# Substitutions in a nanobody designed against a bacterial ABM domain-containing protein

The target was a bacterial ABM domain-containing protein: MFIVANRIPVAVDWQDEFENRFRQRVGQIDQQAGFVSMQILKPVSEGAPYIVFTSWQDEAAFEAWVQSEGFKLSHQNPLPKEAFTGRPMIEKHQVVIST

The starting nanobody, numbered sequentially rather than by an antibody scheme, was: QVQLVESGGALVQPGGSLRLSCAASGFTVSDYQMRWYRQAPGKEREWVAAIGSSSGVITYEDSVKGRFTISRDDARNTVYLQMNSLKPEDTAVYYCAALDYSLIYVFLNEDDYHHWGQGTQVTVSS

Predicted complex (target, then binder):
């Protein structure tokens, strides 16, 4: 199982709108072949970023999502640059232990 | 500094072939989804082909399938587009792009979640 964690520093005034974009389910990522799950992690520690935590059967499934029409649709309504307080980051992981 | 430099654009006859190159610096092409786009005069930029990061999953726009081949040379940090059986409707500026996976949930438009080259002109004309 392949994990993609996007770490996104969202400005306080924009947090509700950021979360709302995922609640609207534009692009229907949950219908993408090889999709396992998505969790939107709101920081509880001061200064920590949001994490968009997605799980895929394999890396190829994630790559296909990024190329999909659903992905393109999910990016049709951009947030302004002031919604973000720092540089976003990405981490990719292979699950090696699961219980 | 991230930079993409396309080359190989030329004037060719219908039915001809061209190979475009996209040399990358400041990042490793195998860490990104690499894409070719094209823009004909007066038209919107359109996606042509993509090669995924590490896994190398390859996709094409329907009108170029069987004629165009995207490939990657990791040792030279370069992406290619082999274009065969060229048609006048393939006339466009061709752009290389690297999709920045860190930006995919920043809700940017397509131009902003890619790093773009400056383009290379392909003209198919008799």
């Amino acid at each position: 199982m392949f994990i993609v964690a996007n770490r996104i520093p969202v400005a306080v005034d924009w947090q509700d709108e950021f979360e709302n974009r995922f609640r609207q389910r534009v692009g229907q990522i949950d219908q993408q072949a090889g999709f396992v799950s998505m969790q939107i992690l709101k920081p509880v520690s001061e200064g920590a970023p949001y994490i968009v935590f997605t799980s895929w059967q394999d890396e190829a499934a994630f790559e296909a999502w990024v190329q999909s029409e659903g992905f393109k649709l999910s990016h049709q309504n951009p947030l302004p640059k002031e919604a973000f307080t720092g540089r976003p980051m990405i981490e990719k992981h292979q699950v090696v232990i699961s219980t | 500094q991230v930079q993409l430099v396309e080359s190989g654009g030329a004037l060719v006859q219908p039915g001809g072939s061209l190979r475009l190159s996209c040399a990358a610096s400041g990042f490793t092409v195998s860490d990104y989804q690499m894409r070719w786009y094209r823009q004909a005069p007066g038209k919107e930029r359109e996606w042509v082909a993509a090669i995924g990061s590490s896994s190398g999953v390859i996709t094409y726009e329907d009108s170029v399938k069987g004629r165009f081949t995207i490939s990657r040379d990791d040792a030279r940090n370069t992406v290619y587009l082999q274009m065969n059986s060229l048609k006048p409707e393939d006339t466009a500026v061709y752009y290389c792009a690297a999709l920045d996976y860190s930006l995919i949930y920043v809700f940017l438009n397509e131009d902003d979640y890619h790093h773009w080259g400056q383009g290379t002109q392909v003209t198919v004309s008799s």

All structures and outcomes described here were predicted by computation and assessed at the binding interface, not measured.

## p.Asp112Glu

The substitution p.Asp112Glu, in CDR3 of the nanobody, left predicted binding essentially unchanged. Asp112 had no persistent partner, and the longer glutamate only grazed target Lys81. Binder Gln33 also lost its hydrogen bond to the backbone of target Glu63. The starting design remained the parent, meaning the best design so far and the basis of the next mutant.

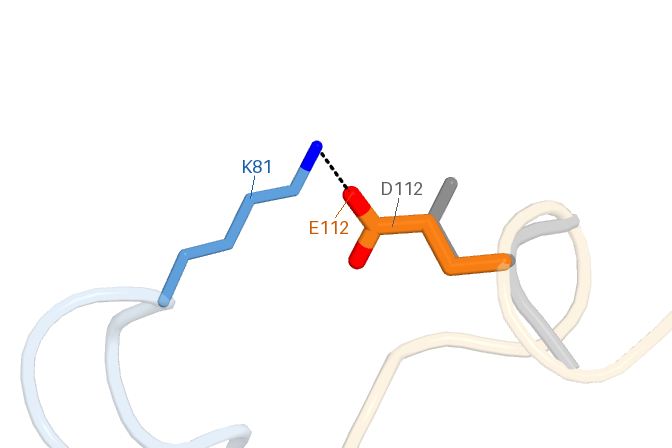
The p.Asp112Glu substitution beside target Lys81, with the old side chain in gray, the new one in orange and the target in blue. In every panel, a dashed line is a polar contact in that particular model; the text follows the consensus of the predictions, so the two can differ.

## p.Gln33Tyr

In CDR1, p.Gln33Tyr was strongly disfavored by the calculation. Glutamine had hydrogen-bonded to both the side chain and the backbone of Glu63, on a target helix, whereas the mutant could not be placed reliably on the target. A rigid aromatic ring may have been too bulky for a site that accommodated a flexible amide. The parent was retained.

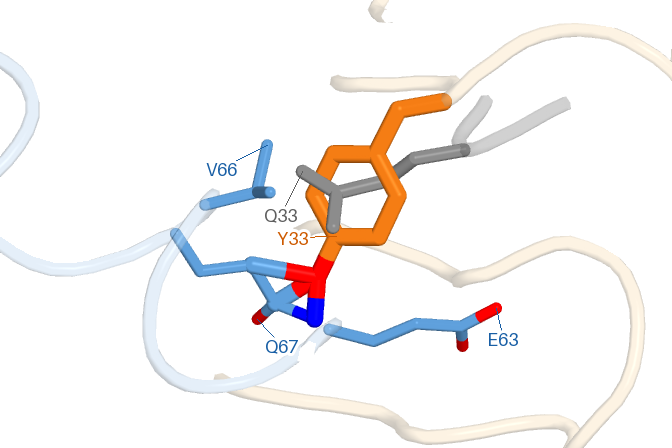
The p.Gln33Tyr substitution with target Glu63, Val66 and Gln67.

## p.Val106Phe

The CDR3 substitution p.Val106Phe was predicted to diminish binding greatly. Valine had rested against the target loop residues Phe84 and Pro88. Phenylalanine kept these partners and reached target Ile8, while binder Ser102 gained contact with Pro88. The contacts therefore did not explain the loss, although the ring may have crowded a space suited to a small side chain. Valine was kept.

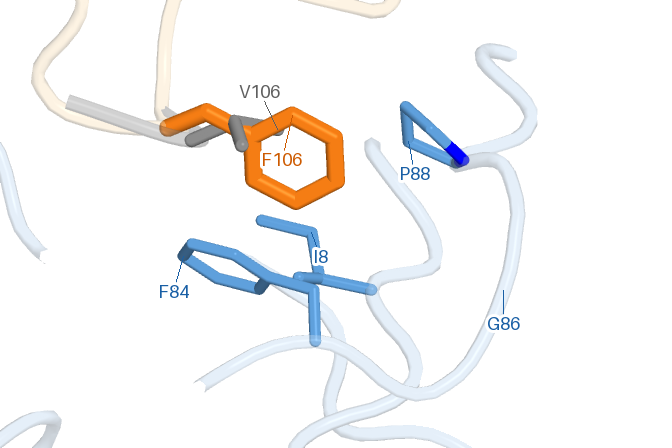
The p.Val106Phe substitution among target Ile8, Phe84, Gly86 and Pro88.

## p.Gln33Arg, p.Ser55Pro and p.Tyr105Phe

The mutant combining p.Gln33Arg, p.Ser55Pro and p.Tyr105Phe came out ahead in the prediction and became the parent. In CDR1, Arg33 replaced the hydrogen bonds to target Glu63 with a salt bridge, lay against target Val66 and hydrogen-bonded to Gln67. In CDR2, Pro55 gave up the serine's marginal contacts, and nearby Ser53 lost its hydrogen bonds to target Glu59 and Glu63.

In CDR3, Phe105 kept the tyrosine's contacts with target Asn6, Phe22 and Val52, and added Met38, Thr54, Trp65 and a backbone hydrogen bond to His75. Removing the hydroxyl plausibly suited this largely nonpolar pocket, but the gain could not be assigned to any single substitution.

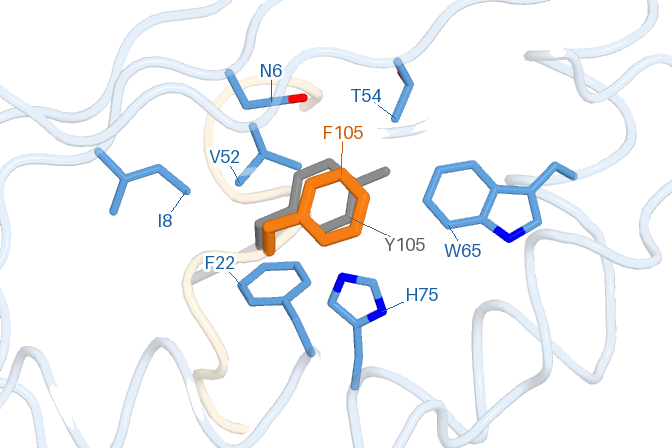
The p.Tyr105Phe substitution with target residues including Asn6, Phe22, Val52, Thr54, Trp65 and His75.

## p.Asp112Glu

On the new parent, p.Asp112Glu was computed to be about neutral. Here Asp112 had formed a salt bridge with target Lys81, which glutamate did not maintain. Binder Phe107 also lost its backbone hydrogen bond with target Leu79, while binder Glu110 gained a salt bridge with target Lys72. These changes may have offset one another, and the substitution was not carried forward.

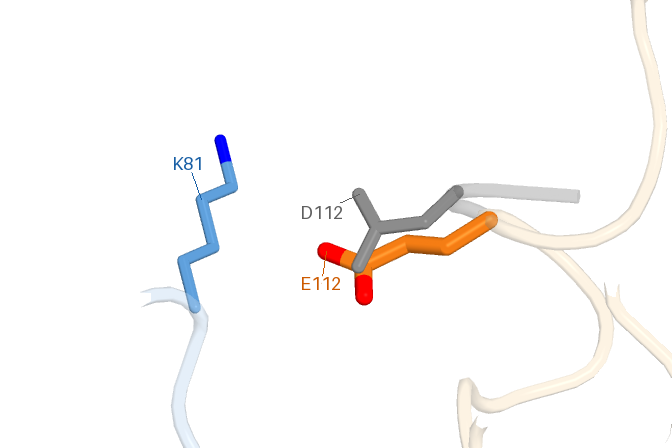
The p.Asp112Glu substitution shown with target Lys81.

## p.Arg33Gly

Removing the CDR1 side chain through p.Arg33Gly left the mutant level with the parent by the score. The arginine's contacts with target Glu63, Val66 and Gln67 disappeared, as did the hydrogen bonds from binder Arg35. Meanwhile, binder Tyr101 and Phe107 gained contact with target Val66 and His75, respectively. The salt bridge thus appeared dispensable, suggesting that tyrosine had fared poorly here through its shape more than through lost bonds. Arg33 stayed.

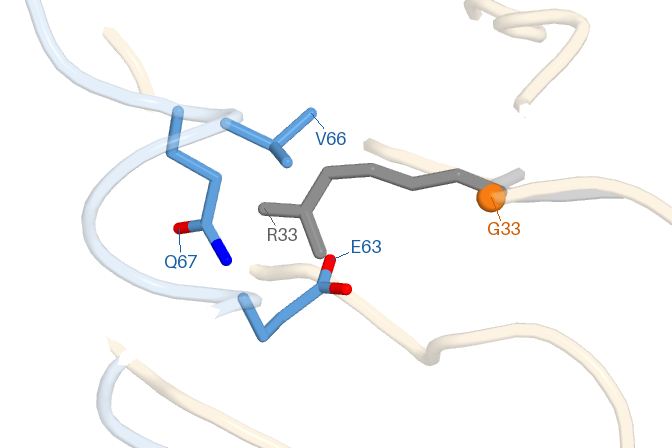
The p.Arg33Gly substitution alongside target Glu63, Val66 and Gln67.

## p.His114Asp

Near the end of CDR3, p.His114Asp was predicted to boost binding and was carried forward. Neither histidine nor aspartate made lasting contact with the target, so any effect was presumably indirect, perhaps through loop conformation or charge. Framework Tyr37 took over from binder Arg35 in hydrogen-bonding to target Gln67, and Arg35 also lost its bond to the backbone of target Val66. The backbone of binder Ile104 gained a hydrogen bond to target Asn6.

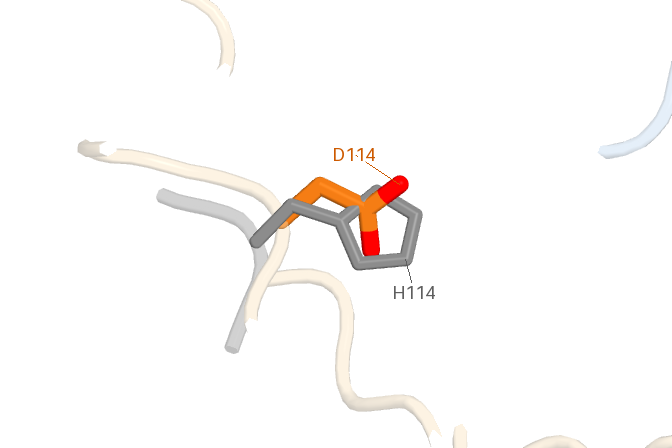
The p.His114Asp substitution, with no target residue near enough to be drawn.

## p.Ser53Val, p.Ile104Phe and p.Phe105Val

Together, p.Ser53Val in CDR2 and p.Ile104Phe and p.Phe105Val in CDR3 were far inferior by the score. In the parent, Ser53 hydrogen-bonded to target Lys92, Ile104 lay against target Asn6, Phe62, Trp65 and Phe71, and Phe105 occupied its pocket. The mutant yielded no dependable binding geometry. Moving the ring one position earlier may have overfilled one site and emptied the other, although the individual effects were not separable. None was kept.

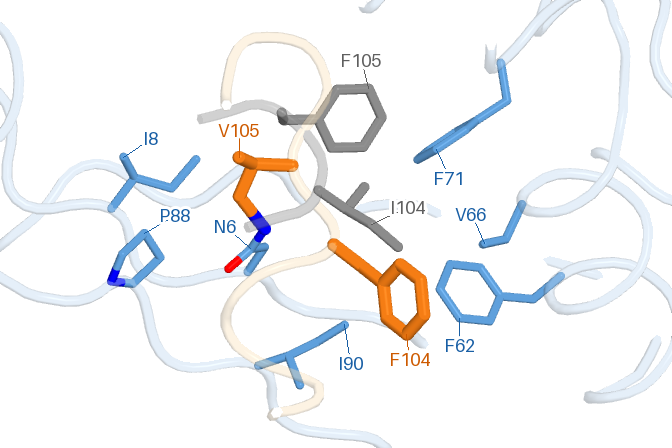
The p.Ile104Phe and p.Phe105Val substitutions with target residues including Asn6, Phe62, Val66 and Phe71.

## p.Leu99Ile, p.Val106Met and p.Leu108Ala

The CDR3 combination of p.Leu99Ile, p.Val106Met and p.Leu108Ala was computed to be highly unfavorable. Ile99 kept target Val66 but lost Phe71, and Met106 kept target Phe84 and Pro88 but lost Ile8. Whereas Leu108 had covered target Lys81 and Phe84, alanine merely brushed His75 and Pro78. Binder Tyr101, Ser102 and Leu103 also shed contacts. All the replacements were nonpolar, which suggested that shape mattered beyond hydrophobicity alone. The parent stood.

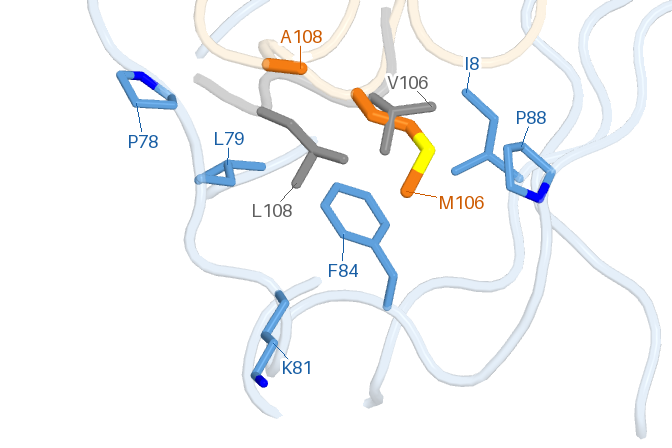
The p.Val106Met and p.Leu108Ala substitutions with target residues including Ile8, Pro78, Lys81, Phe84 and Pro88.

## p.Tyr113Gly

The CDR3 mutant p.Tyr113Gly came out behind in the prediction and was set aside. The tyrosine ring had lain against the target's helical residues Phe71 and His75, which glycine could not reach. Binder Leu99 also lost contact with target Val66 and Phe71, so the ring may have supported neighboring packing as well as covering target surface itself.

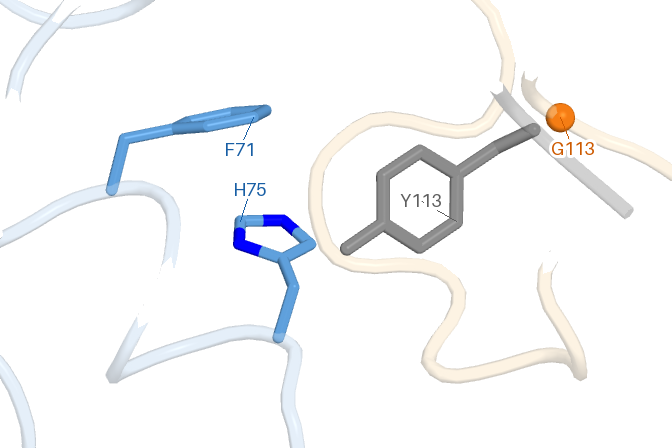
The p.Tyr113Gly substitution beside target Phe71 and His75.

## p.Asn109Gly

The calculation neither favored nor disfavored p.Asn109Gly, also in CDR3. Asparagine had leaned on Pro78 in a target loop, and glycine retained only a glancing contact with it. This small patch of packing apparently contributed little, and the parent was left unchanged.

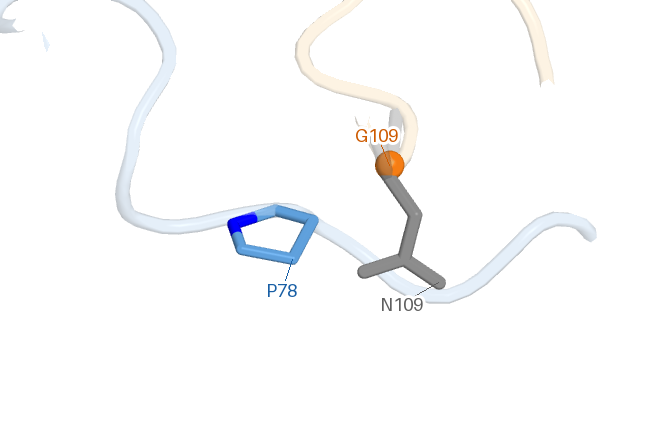
The p.Asn109Gly substitution next to target Pro78.

## p.Leu103Asp, p.Val106Lys and p.Tyr113Ser

Introducing p.Leu103Asp, p.Val106Lys and p.Tyr113Ser into CDR3 was predicted to diminish binding severely. Leu103 had contacted target Pro88, Val106 had sat among target Ile8, Phe84 and Pro88, and Tyr113 had covered target Phe71 and His75. No trustworthy arrangement of the mutant complex emerged. Burying charges against nonpolar surfaces is costly and offered a likely explanation, though no substitution could be singled out. The mutant was discarded.

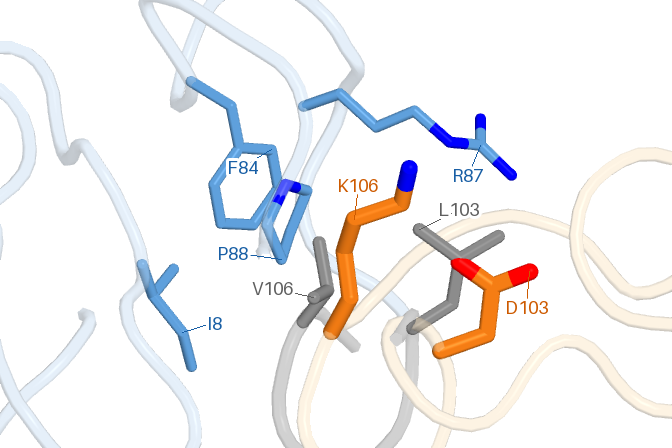
The p.Leu103Asp and p.Val106Lys substitutions with target Ile8, Phe84, Arg87 and Pro88.

## p.Phe105Val

On its own, p.Phe105Val was heavily disfavored by the calculation. Valine at this CDR3 position retained only target Asn6, losing Phe22, Met38, Val52, Thr54, Trp65 and the backbone hydrogen bond to His75. Binder Leu99 and Tyr101 lost contacts as well. The short side chain seemed unable to fill the pocket, a defect that may have sufficed to impair the earlier combination containing it. Phe105 was retained.

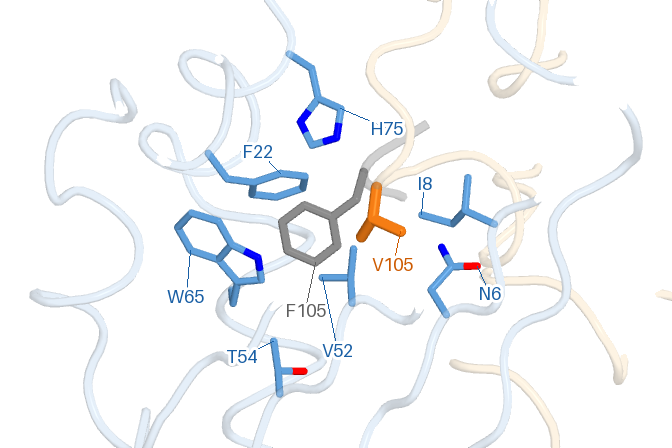
The p.Phe105Val substitution with target residues including Asn6, Phe22, Val52, Trp65 and His75.

## p.Tyr101Asn

The CDR3 mutant p.Tyr101Asn fell far behind the parent in the prediction and was not kept. Tyrosine had spanned the target's helical Phe62 and Glu63 and its strand residues Ile90 and Lys92, hydrogen-bonding to Glu63 through its side chain and to target Asn6 through its backbone. The mutant's position on the target was uncertain. Asparagine can form hydrogen bonds, but probably lacked the reach and broad surface to bridge helix and strand.

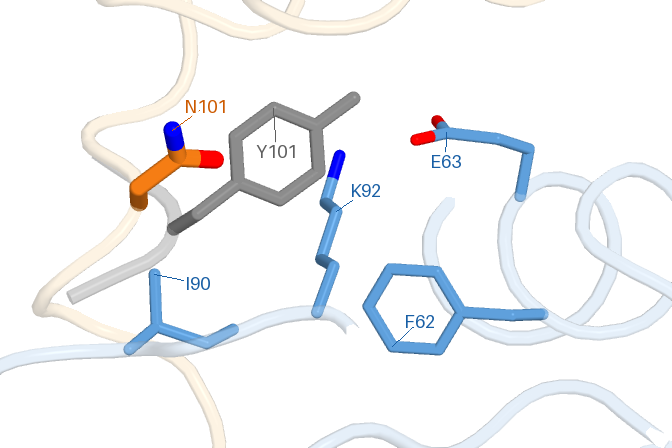
The p.Tyr101Asn substitution among target Phe62, Glu63, Ile90 and Lys92.

## p.Ser53Trp

In CDR2, p.Ser53Trp was computed to be favorable, and this mutant became the parent. Serine had offered only a hydrogen bond to target Lys92. Tryptophan lay along the target strand at Ile90, Glu91 and Lys92, with a backbone hydrogen bond to Lys92. A broad indole can cover both isoleucine and the aliphatic stems of charged residues, which plausibly outweighed the contacts lost by binder Tyr101, Ser102 and Ile104.

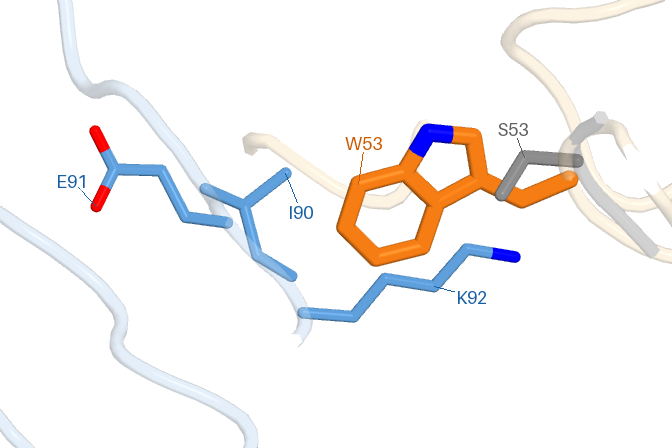
The p.Ser53Trp substitution alongside target Ile90, Glu91 and Lys92.

## p.Val106Ile

The CDR3 mutant p.Val106Ile was far inferior to the new parent by the score and was dropped. Isoleucine met the same target residues as valine, namely Ile8, Phe84 and Pro88, so its own contacts did not account for the result. However, binder Leu108 lost target Phe84, and binder Tyr113 lost target Phe71. Even one extra methylene group may have displaced the adjoining part of the loop.

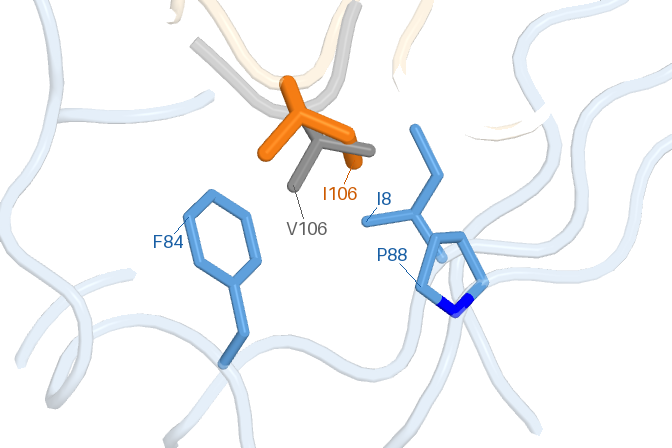
The p.Val106Ile substitution with target Ile8, Phe84 and Pro88.

## p.Val106Met

At the same position, p.Val106Met was predicted to diminish binding sharply. Valine's packing with target Ile8, Phe84 and Pro88 gave way to a complex too uncertain to interpret. Phenylalanine, isoleucine and methionine had now each been unfavorable alone, consistent with a size limit that even a flexible chain could not evade. Val106 remained.

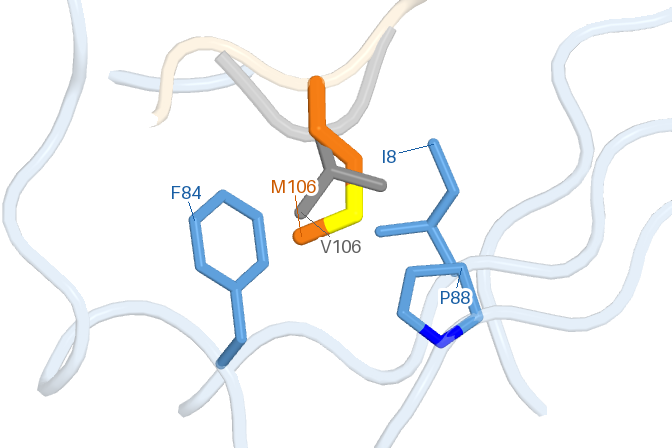
The p.Val106Met substitution among target Ile8, Phe84 and Pro88.

## p.Phe105Ile

The CDR3 substitution p.Phe105Ile was computed to be strongly unfavorable and was not adopted. The parent's ring had contacted target Phe22, Met38, Val52 and Trp65, whereas the mutant had no reliably modelled binding mode. As with valine, a branched aliphatic side chain seemed a poor replacement for the length and flat face of phenylalanine.

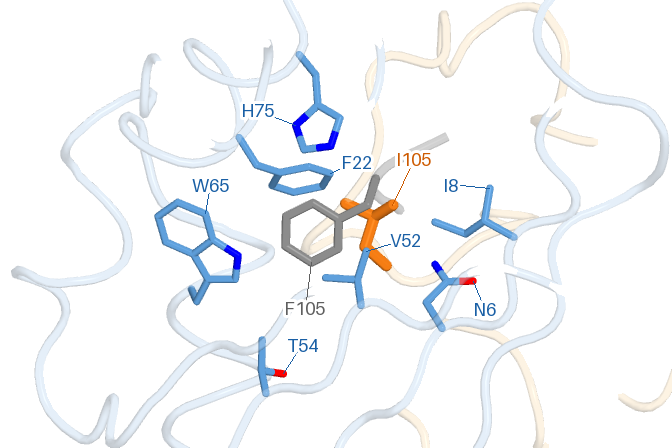
The p.Phe105Ile substitution with target residues including Phe22, Val52, Thr54 and Trp65.

## The final design and the preferences of the target

The best design carried p.Gln33Arg, p.Ser53Trp, p.Ser55Pro, p.Tyr105Phe and p.His114Asp. It was far superior to the starting nanobody by the score, and its interface was predicted with confidence.

Its sequence was: QVQLVESGGALVQPGGSLRLSCAASGFTVSDYRMRWYRQAPGKEREWVAAIGWSPGVITYEDSVKGRFTISRDDARNTVYLQMNSLKPEDTAVYYCAALDYSLIFVFLNEDDYDHWGQGTQVTVSS

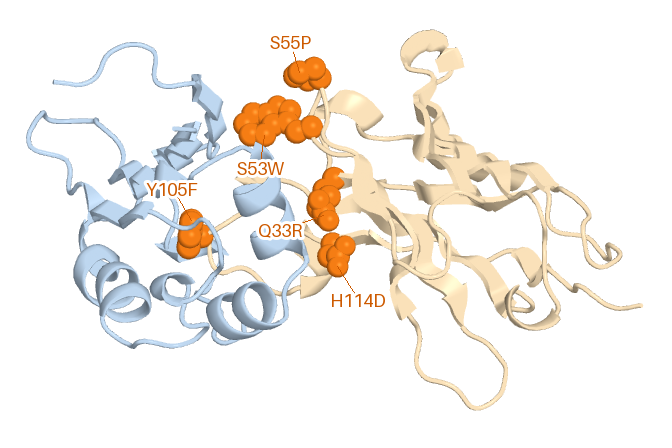
The final complex, with the target in pale blue, the binder in pale orange and the side chains that differ from the start as orange spheres.

The predictions favored an interface carried by a closely fitted, hydrophobic CDR3. Its clearest preferences were Tyr101 bridging a target helix and strand, an aromatic ring at 105 in the pocket lined by target Phe22, Met38, Val52 and Trp65, and a small valine at 106 against target Ile8, Phe84 and Pro88. Binder Tyr113 appeared to contribute more moderately at target Phe71 and His75. Binder Leu99, Leu103, Ile104, Phe107 and Leu108 completed the nonpolar surface, although none was varied alone.

Around this core, the calculation favored tryptophan at binder position 53, along the target strand from Ile90 to Lys92, and aspartate at 114, which made no steady contact. It was largely indifferent to glycine at 33 or 109 and to glutamate at 112, so the salt bridges at 33 and 112 seemed less important than the packing. The changes to avoid, by these predictions, were tyrosine at 33, loss of the rings at 101, 105 or 113, side chains larger than valine at 106 and, on the evidence of one combined mutant, charges facing the nonpolar patch around target Pro88.